Interviewer: The target is the preprotein translocase subunit SecB from Myroides: MSKKKEQVKDFDLGYKVSRINTTKFSYNDLEEDFIKNLFENEENLKLILDVNIGISLEKSEIFFEINTSLSNKNTNENLILHTGKTTFSLQNLSSTFSKENEKFDLPDGLIVQLYALSYSHARALLSIELNRTAYKDIFYLPVIDPTTILNK

The starting minibinder, our parent sequence, is: MSDDDLAFELEELLERVDDPLSAMAVLADFAIRNGSPRRLELELDGIKIEVEPDPPSPDGWYRFRVRIEFDLGDWRRRRRR

Backbone model:
């Protein structure tokens, strides 16, 4: 395959997962029966999803920190706090950045795909952390359908 | 592109999304592509949405924050429609 001077690297943007880990976990150590009763009615619960995304051109990396805060809606007491972080290594990431506009021109659907992966990772990570608490098997982050995101 | 143009474009994108978890993906993509210098706050059907770009830090990272807050009961009702 011959190589030309004028080829732009942004056509060859591959990625892989380089790290998946929990960076923060805390929970309110309430009595087991109280927790079970509270979770029987999802109207008692408020969920905050706070996503931090970092992009490094120098390292050719993107990370997603999926921050989950679940609270008792009636008292505003926090029940569960968790951060699941996924880091992706990308080839040719720098070719997507416009210094003139200070903007990223990423392939369509890439961020949606990376978010969906990161969210699924965070769901699993949180479930593992909860296994040692009275919240075991009581709460899971809701399932999303990435094809619904991409097709709509 | 002006801030008014960005807000209008964001609202049109969000009209095509049925649930807040899917909206997060669209919002993240929007924030990265547009690098908005301003904080955007929206509320759609009782779901609060906040997009906040950070200025580039000395460590060379570009950061974006997207936050969604909702009741789990409300989320169930939206999925059943």

Designer: Nothing here is measured; the structures and all effects on binding are computed predictions.

Interviewer: Binder R63 grazes target I53, G54 and F63, while W75 rests on P142. How does R63N+W75M affect affinity?

Designer: No effect is discernible in the prediction, so the parent sequence stays. Both replacements keep those contacts.

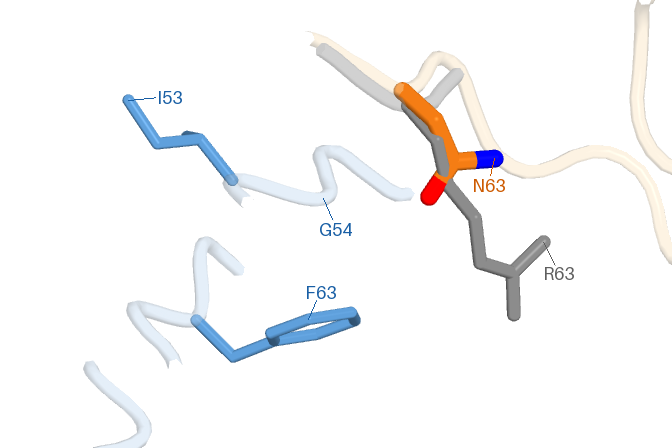
R63N is shown with the old side chain gray, the new one orange, and target I53, G54 and F63 blue. These views use one predicted model apiece and draw its polar contacts as dashes; some don't hold up in repeat predictions, and the text doesn't count them.

Interviewer: Binder I32 touches target I53, I55, F104 and I111; F70 and L72 meet the target's L45 and L47. With I32T+F70A+L72V, do we lose affinity?

Designer: No, predicted affinity is kept. T32 loses target F104 and A70 loses side-chain contact with L47, but binder W75 reaches L47, perhaps compensating.

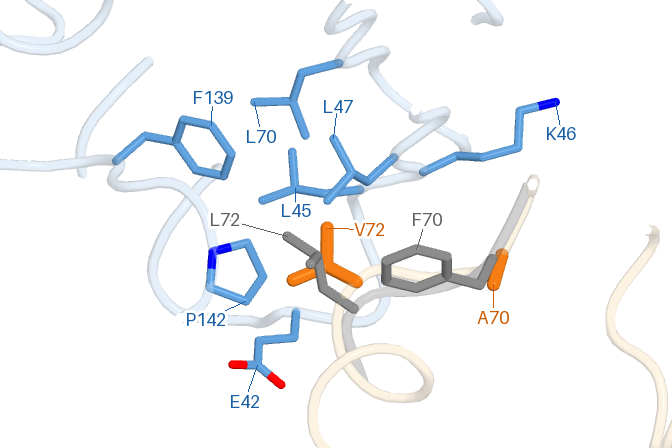
L72V and F70A appear with target E42, L45 and L47.

Interviewer: Binder R16 skims target K152; L21 nestles against Y119, P142 and I144. Would R16I+L21I mature affinity?

Designer: No, modelled affinity stays flat, although I16 meets target K152 more fully and I21 adds L49.

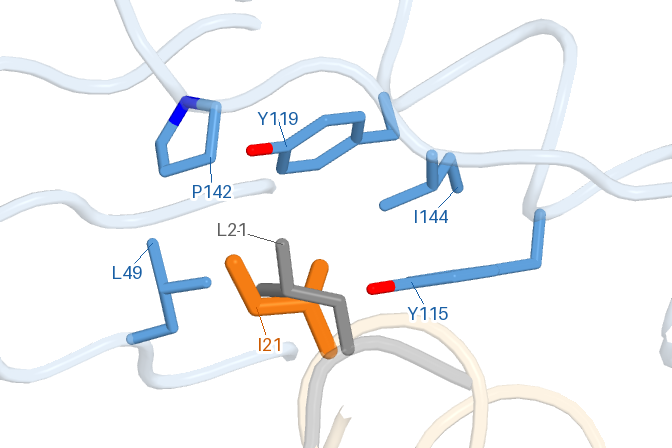
L21I sits among target L49, Y119, P142 and I144.

Interviewer: Binder R33 forms salt bridges with target D105 and D108 and hydrogen-bonds to the L106 and P107 backbone; R63 makes little contact. How would you classify binding after R33H+R63Y?

Designer: Unchanged, as computed. H33 loses the bridges but keeps the bond to target L106, and Y63 settles against G54 and F63, possibly offsetting the loss.

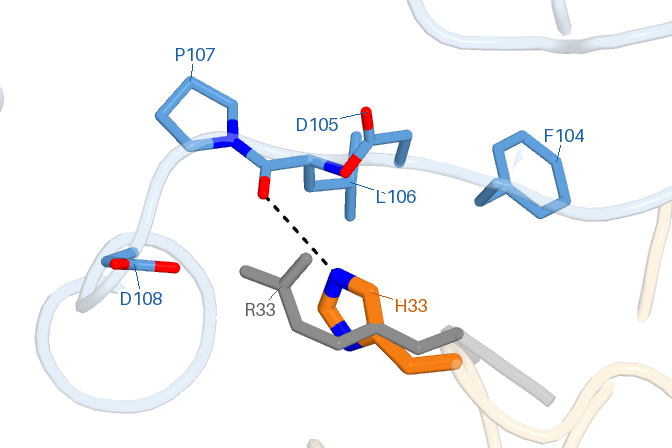
R33H faces target D105, L106, P107 and D108.

Interviewer: Binder V66 and I68 pair backbones with target V51 and L49, and N34 grazes K103. Evaluate N34Q+V66H+I68W.

Designer: Predicted affinity decreases sharply. No reliable bound arrangement emerges, so contacts cannot explain it, though bulkier side chains may disrupt strand pairing.

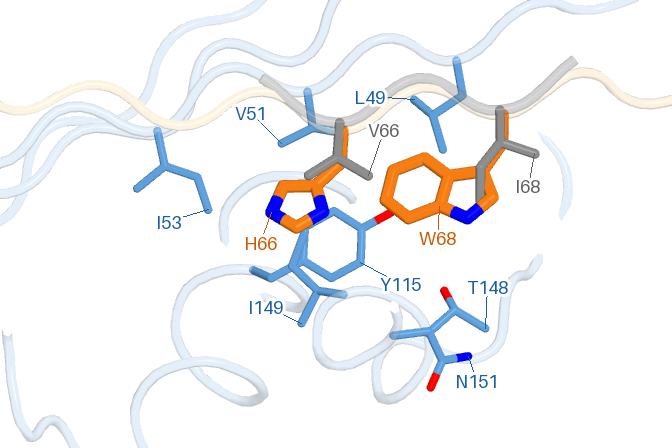
I68W and V66H are drawn with target L49, V51 and Y115.

Interviewer: Binder R76 forms a salt bridge with target E42, while R63 only brushes the target. Does R63P+R76E cost affinity?

Designer: Yes, predicted affinity falls. E76 puts a negative charge beside target E42, and P63 only grazes I53. Repulsion or a proline-distorted binder strand could be responsible.

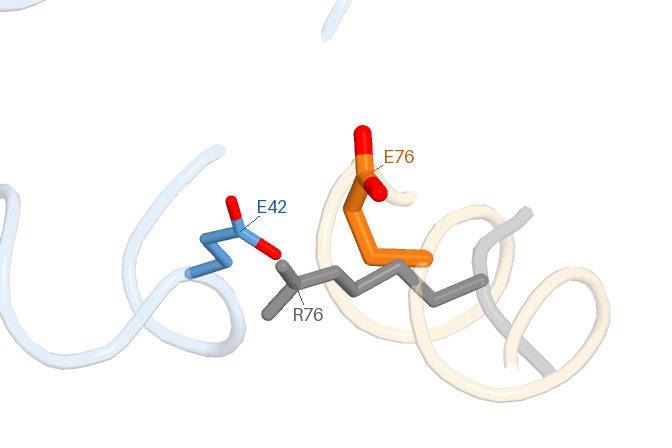
R76E lies beside target E42.

Interviewer: Binder Y62 touches target L57, F97 and F104; R67 touches I48 and D50. Is Y62R+R67K affinity-maturing?

Designer: No, computed affinity stays flat. R62 loses target L57, but the remaining packing and its backbone bond to I55 apparently suffice.

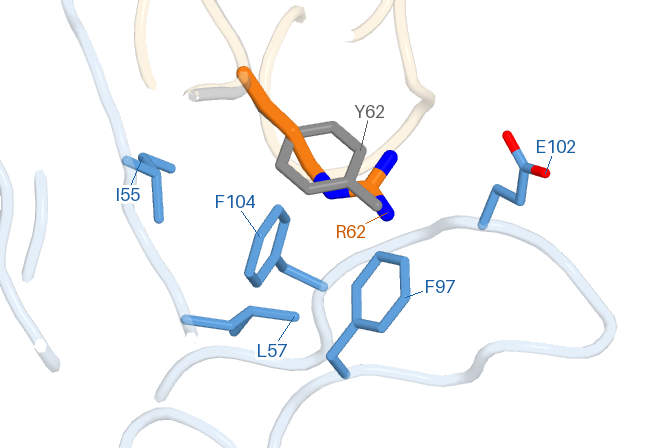
Y62R appears with target L57, F97 and F104.

Interviewer: Binder M24 lies against target L49, V51 and Y115, and loop residue G60 skims I55 and S56. Classify binding after M24L+G60I.

Designer: Decreased, in the prediction. L24 keeps its partners and I60 reaches target F63, but binder Y62 loses L57. The loop may need glycine's flexibility, or leucine may fit less well.

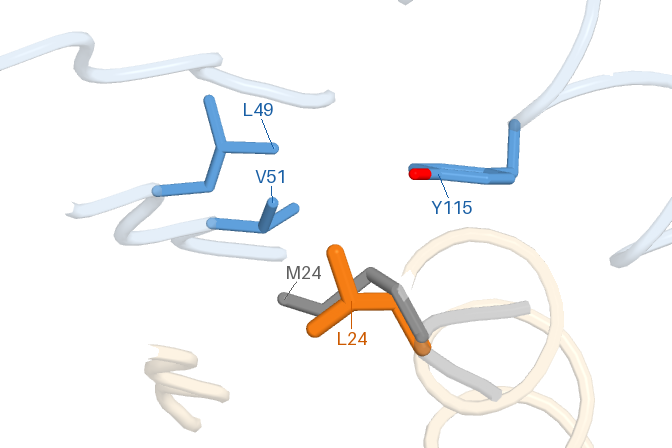
M24L faces target L49, V51 and Y115.

Interviewer: Binder R33 engages the target's D105 to D108 stretch, E69 bridges to K46, and F70 touches L47. What does R33L+E69Q+F70L do to affinity?

Designer: Modelled affinity decreases. L70 keeps target L47, but Q69 loses its salt bridge and L33 loses all its polar bonds, which together probably explains the drop.

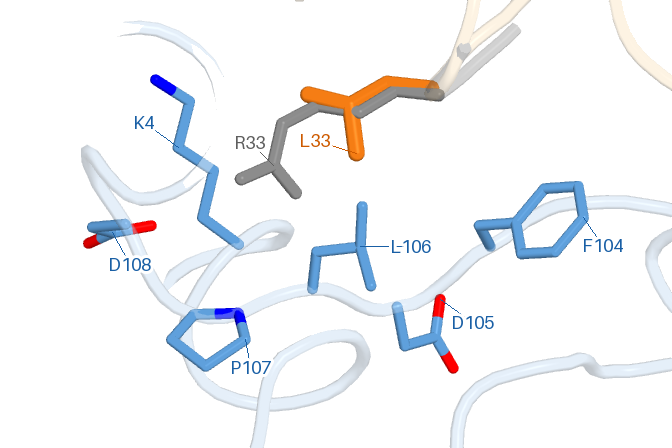
R33L is shown with target D105, L106 and D108.

Interviewer: Binder L21 contacts target Y119, P142 and I144, and R65 bridges to D50. If we make L21A+R65P, do we lose affinity?

Designer: Yes, it is expected to fall. A21 no longer reaches target P142 or I144, while P65 gives up D50 and may bend the binder strand. Either could matter.

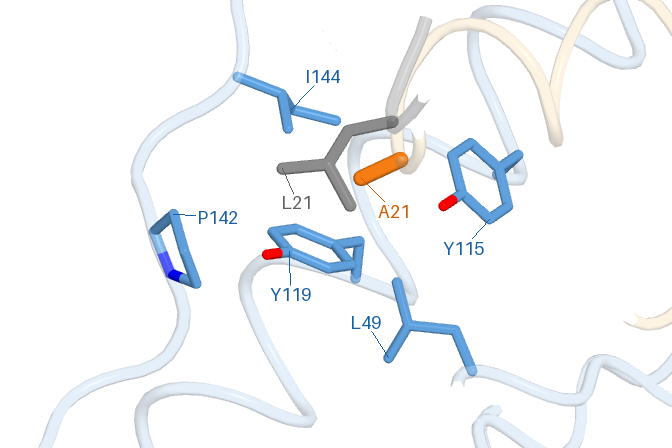
L21A is drawn with target Y119, P142 and I144.

Interviewer: Binder A28 lightly contacts target I53 and I111, as N34 does K103. Would A28K+N34F mature affinity?

Designer: No, it erodes predicted affinity. K28 presses on target I111, while binder R33 loses its bonds to the target backbone and M24 loses L49. Lysine may crowd this hydrophobic spot.

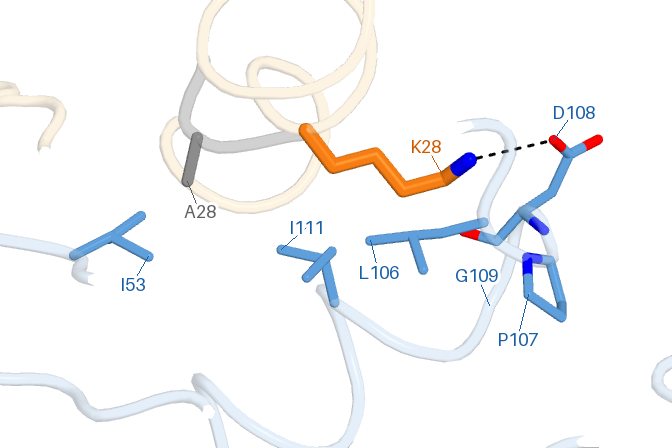
A28K appears near target I53, L106 and I111.

Interviewer: Binder L21 sits by target Y119, P142 and I144, and I68 pairs backbones with L49. Classify binding after L21I+I68V.

Designer: Increased, as modelled, and this mutant becomes the parent sequence. Both new side chains contact target L49. L21I brings no gain alongside R16I, so I68V or the combination may be what helps.

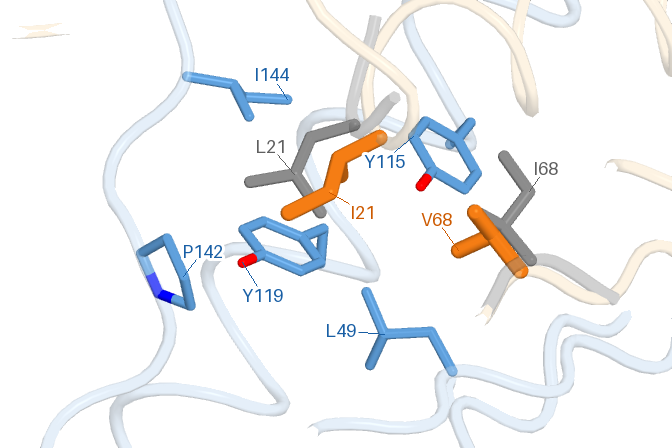
L21I and I68V are shown with target L49, Y115 and Y119.

Interviewer: Binder S22 touches target I149, and A25 faces V112 and Y115. Evaluate S22I+A25D.

Designer: Predicted affinity decreases. I22 adds target I144 and T148, but D25 holds a charge against V112 and Y115, a likely penalty in hydrophobic surroundings.

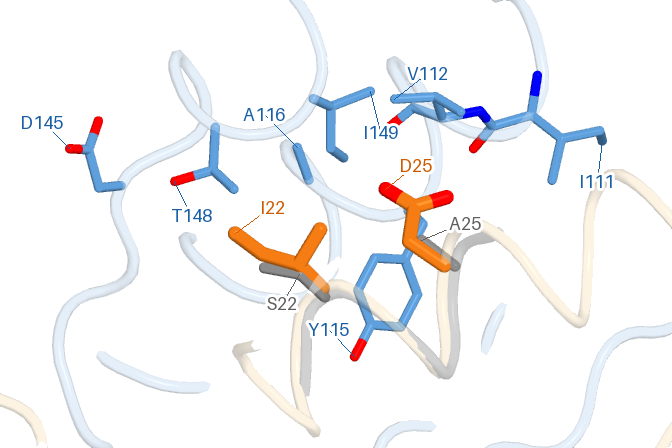
A25D and S22I face target V112, Y115 and I149.

Interviewer: Binder A25 has those same partners, and I32 meets target I53, I55, F104 and I111. Do we lose affinity with A25E+I32A?

Designer: Yes, computed affinity falls steeply. A32 keeps only target I111, E25 adds I149, and binder I21 loses its hydrogen bond to Y115. Buried charge and lost packing may compound each other.

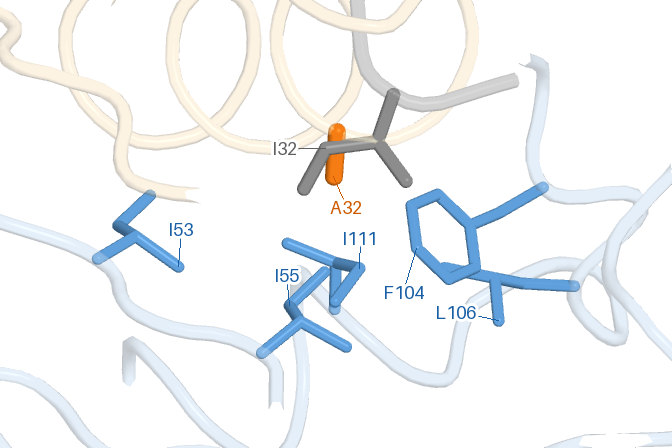
I32A is drawn with target I53, I55, F104 and I111.

Interviewer: Binder S22 contacts target I149, and F64 pairs backbones with I53. Would S22L+F64Y count as affinity-maturing?

Designer: Yes, it matures predicted affinity and becomes the parent sequence. L22 adds target P146, Y64 adds I55, and binder V17 reaches I149. Broader hydrophobic contact probably helps, though neither mutation is isolated.

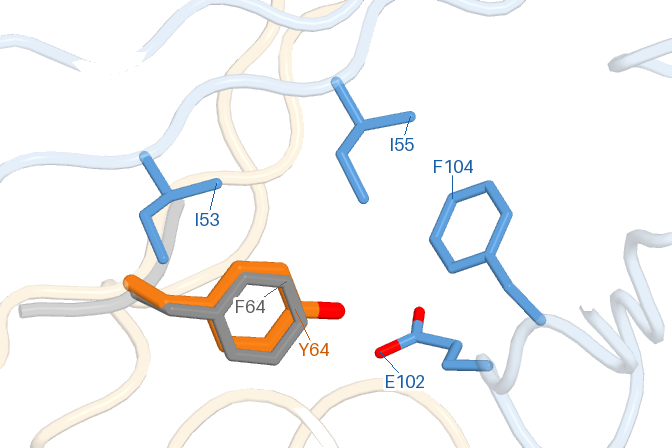
F64Y sits near target I53, I55 and F104.

Interviewer: Binder A25 faces target V112 and Y115, W61 covers G54 to S56 and F63, and R65 now grazes V51 and N52. Classify binding after A25L+W61Y+R65H.

Designer: Decreased, by prediction. Y61 and H65 hydrogen-bond to target E61 and D50, but Y115 loses its bond with binder I21 and its contact with M24. The larger L25 may push the helix away.

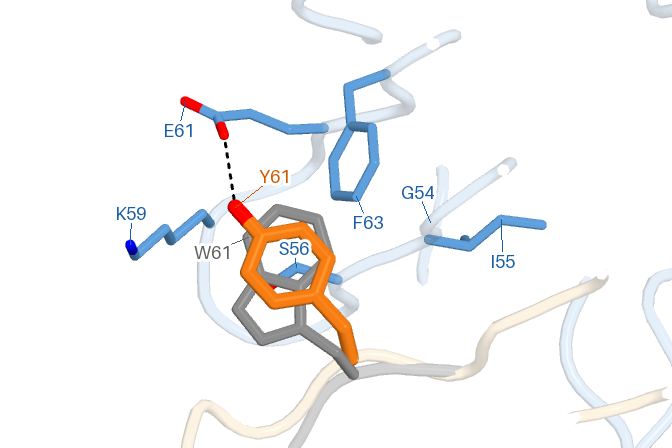
W61Y appears with target S56, E61 and F63.

Interviewer: Binder S36 has no stable partner, Y62 touches target F97 and F104, and W75 touches P142. Evaluate S36E+Y62R+W75Y.

Designer: Predicted affinity increases, and this mutant is carried forward. R62 adds a salt bridge to target E102, Y75 keeps P142, and E36 remains unengaged. The bridge may help, but Y62R+R67K shows neither bridge nor gain, so context seems to matter.

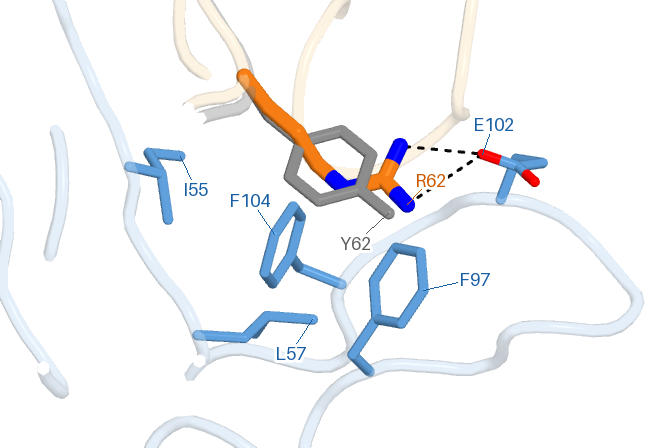
Y62R is shown with target F97, E102 and F104.

Interviewer: Which design is best overall?

Designer: The one carrying L21I+S22L+S36E+Y62R+F64Y+I68V+W75Y, predicted to bind far better than the start: MSDDDLAFELEELLERVDDPILAMAVLADFAIRNGEPRRLELELDGIKIEVEPDPPSPDGWRRYRVRVEFDLGDYRRRRRR

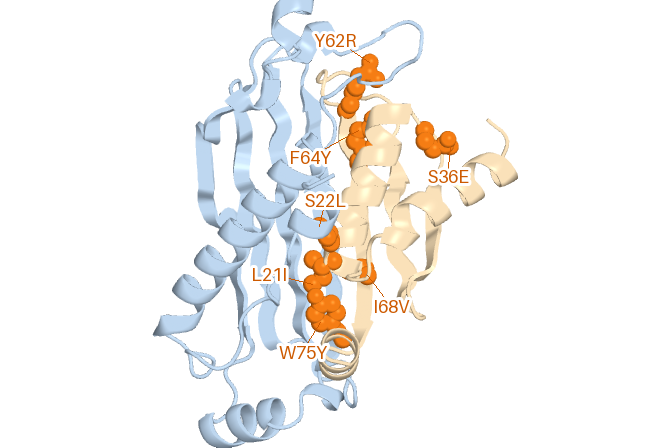
The whole complex shows the target pale blue, the binder pale orange and the mutated side chains as orange spheres.

Interviewer: What does this target want from a binder?

Designer: The predictions favor a binder strand whose even positions from 62 to 70 pair backbones with target I55 through L47, with compact valines at 66 and 68. Alongside it, they favor a helix with a hydrophobic face: isoleucine at 21 and 32, leucine at 22, methionine at 24, and small alanines at 25 and 28. Around that core, they favor complementary charges, with binder R33, R62, E69 and R76 meeting target D108, E102, K46 and E42, though histidine is tolerated at 33.

They disfavor mutants with strand prolines, bulky rings at 66 and 68, larger or charged residues at 25 or 28, alanine at 21 or 32, or an acid facing target E42. Every mutant combines mutations, so these preferences for individual positions remain inferences.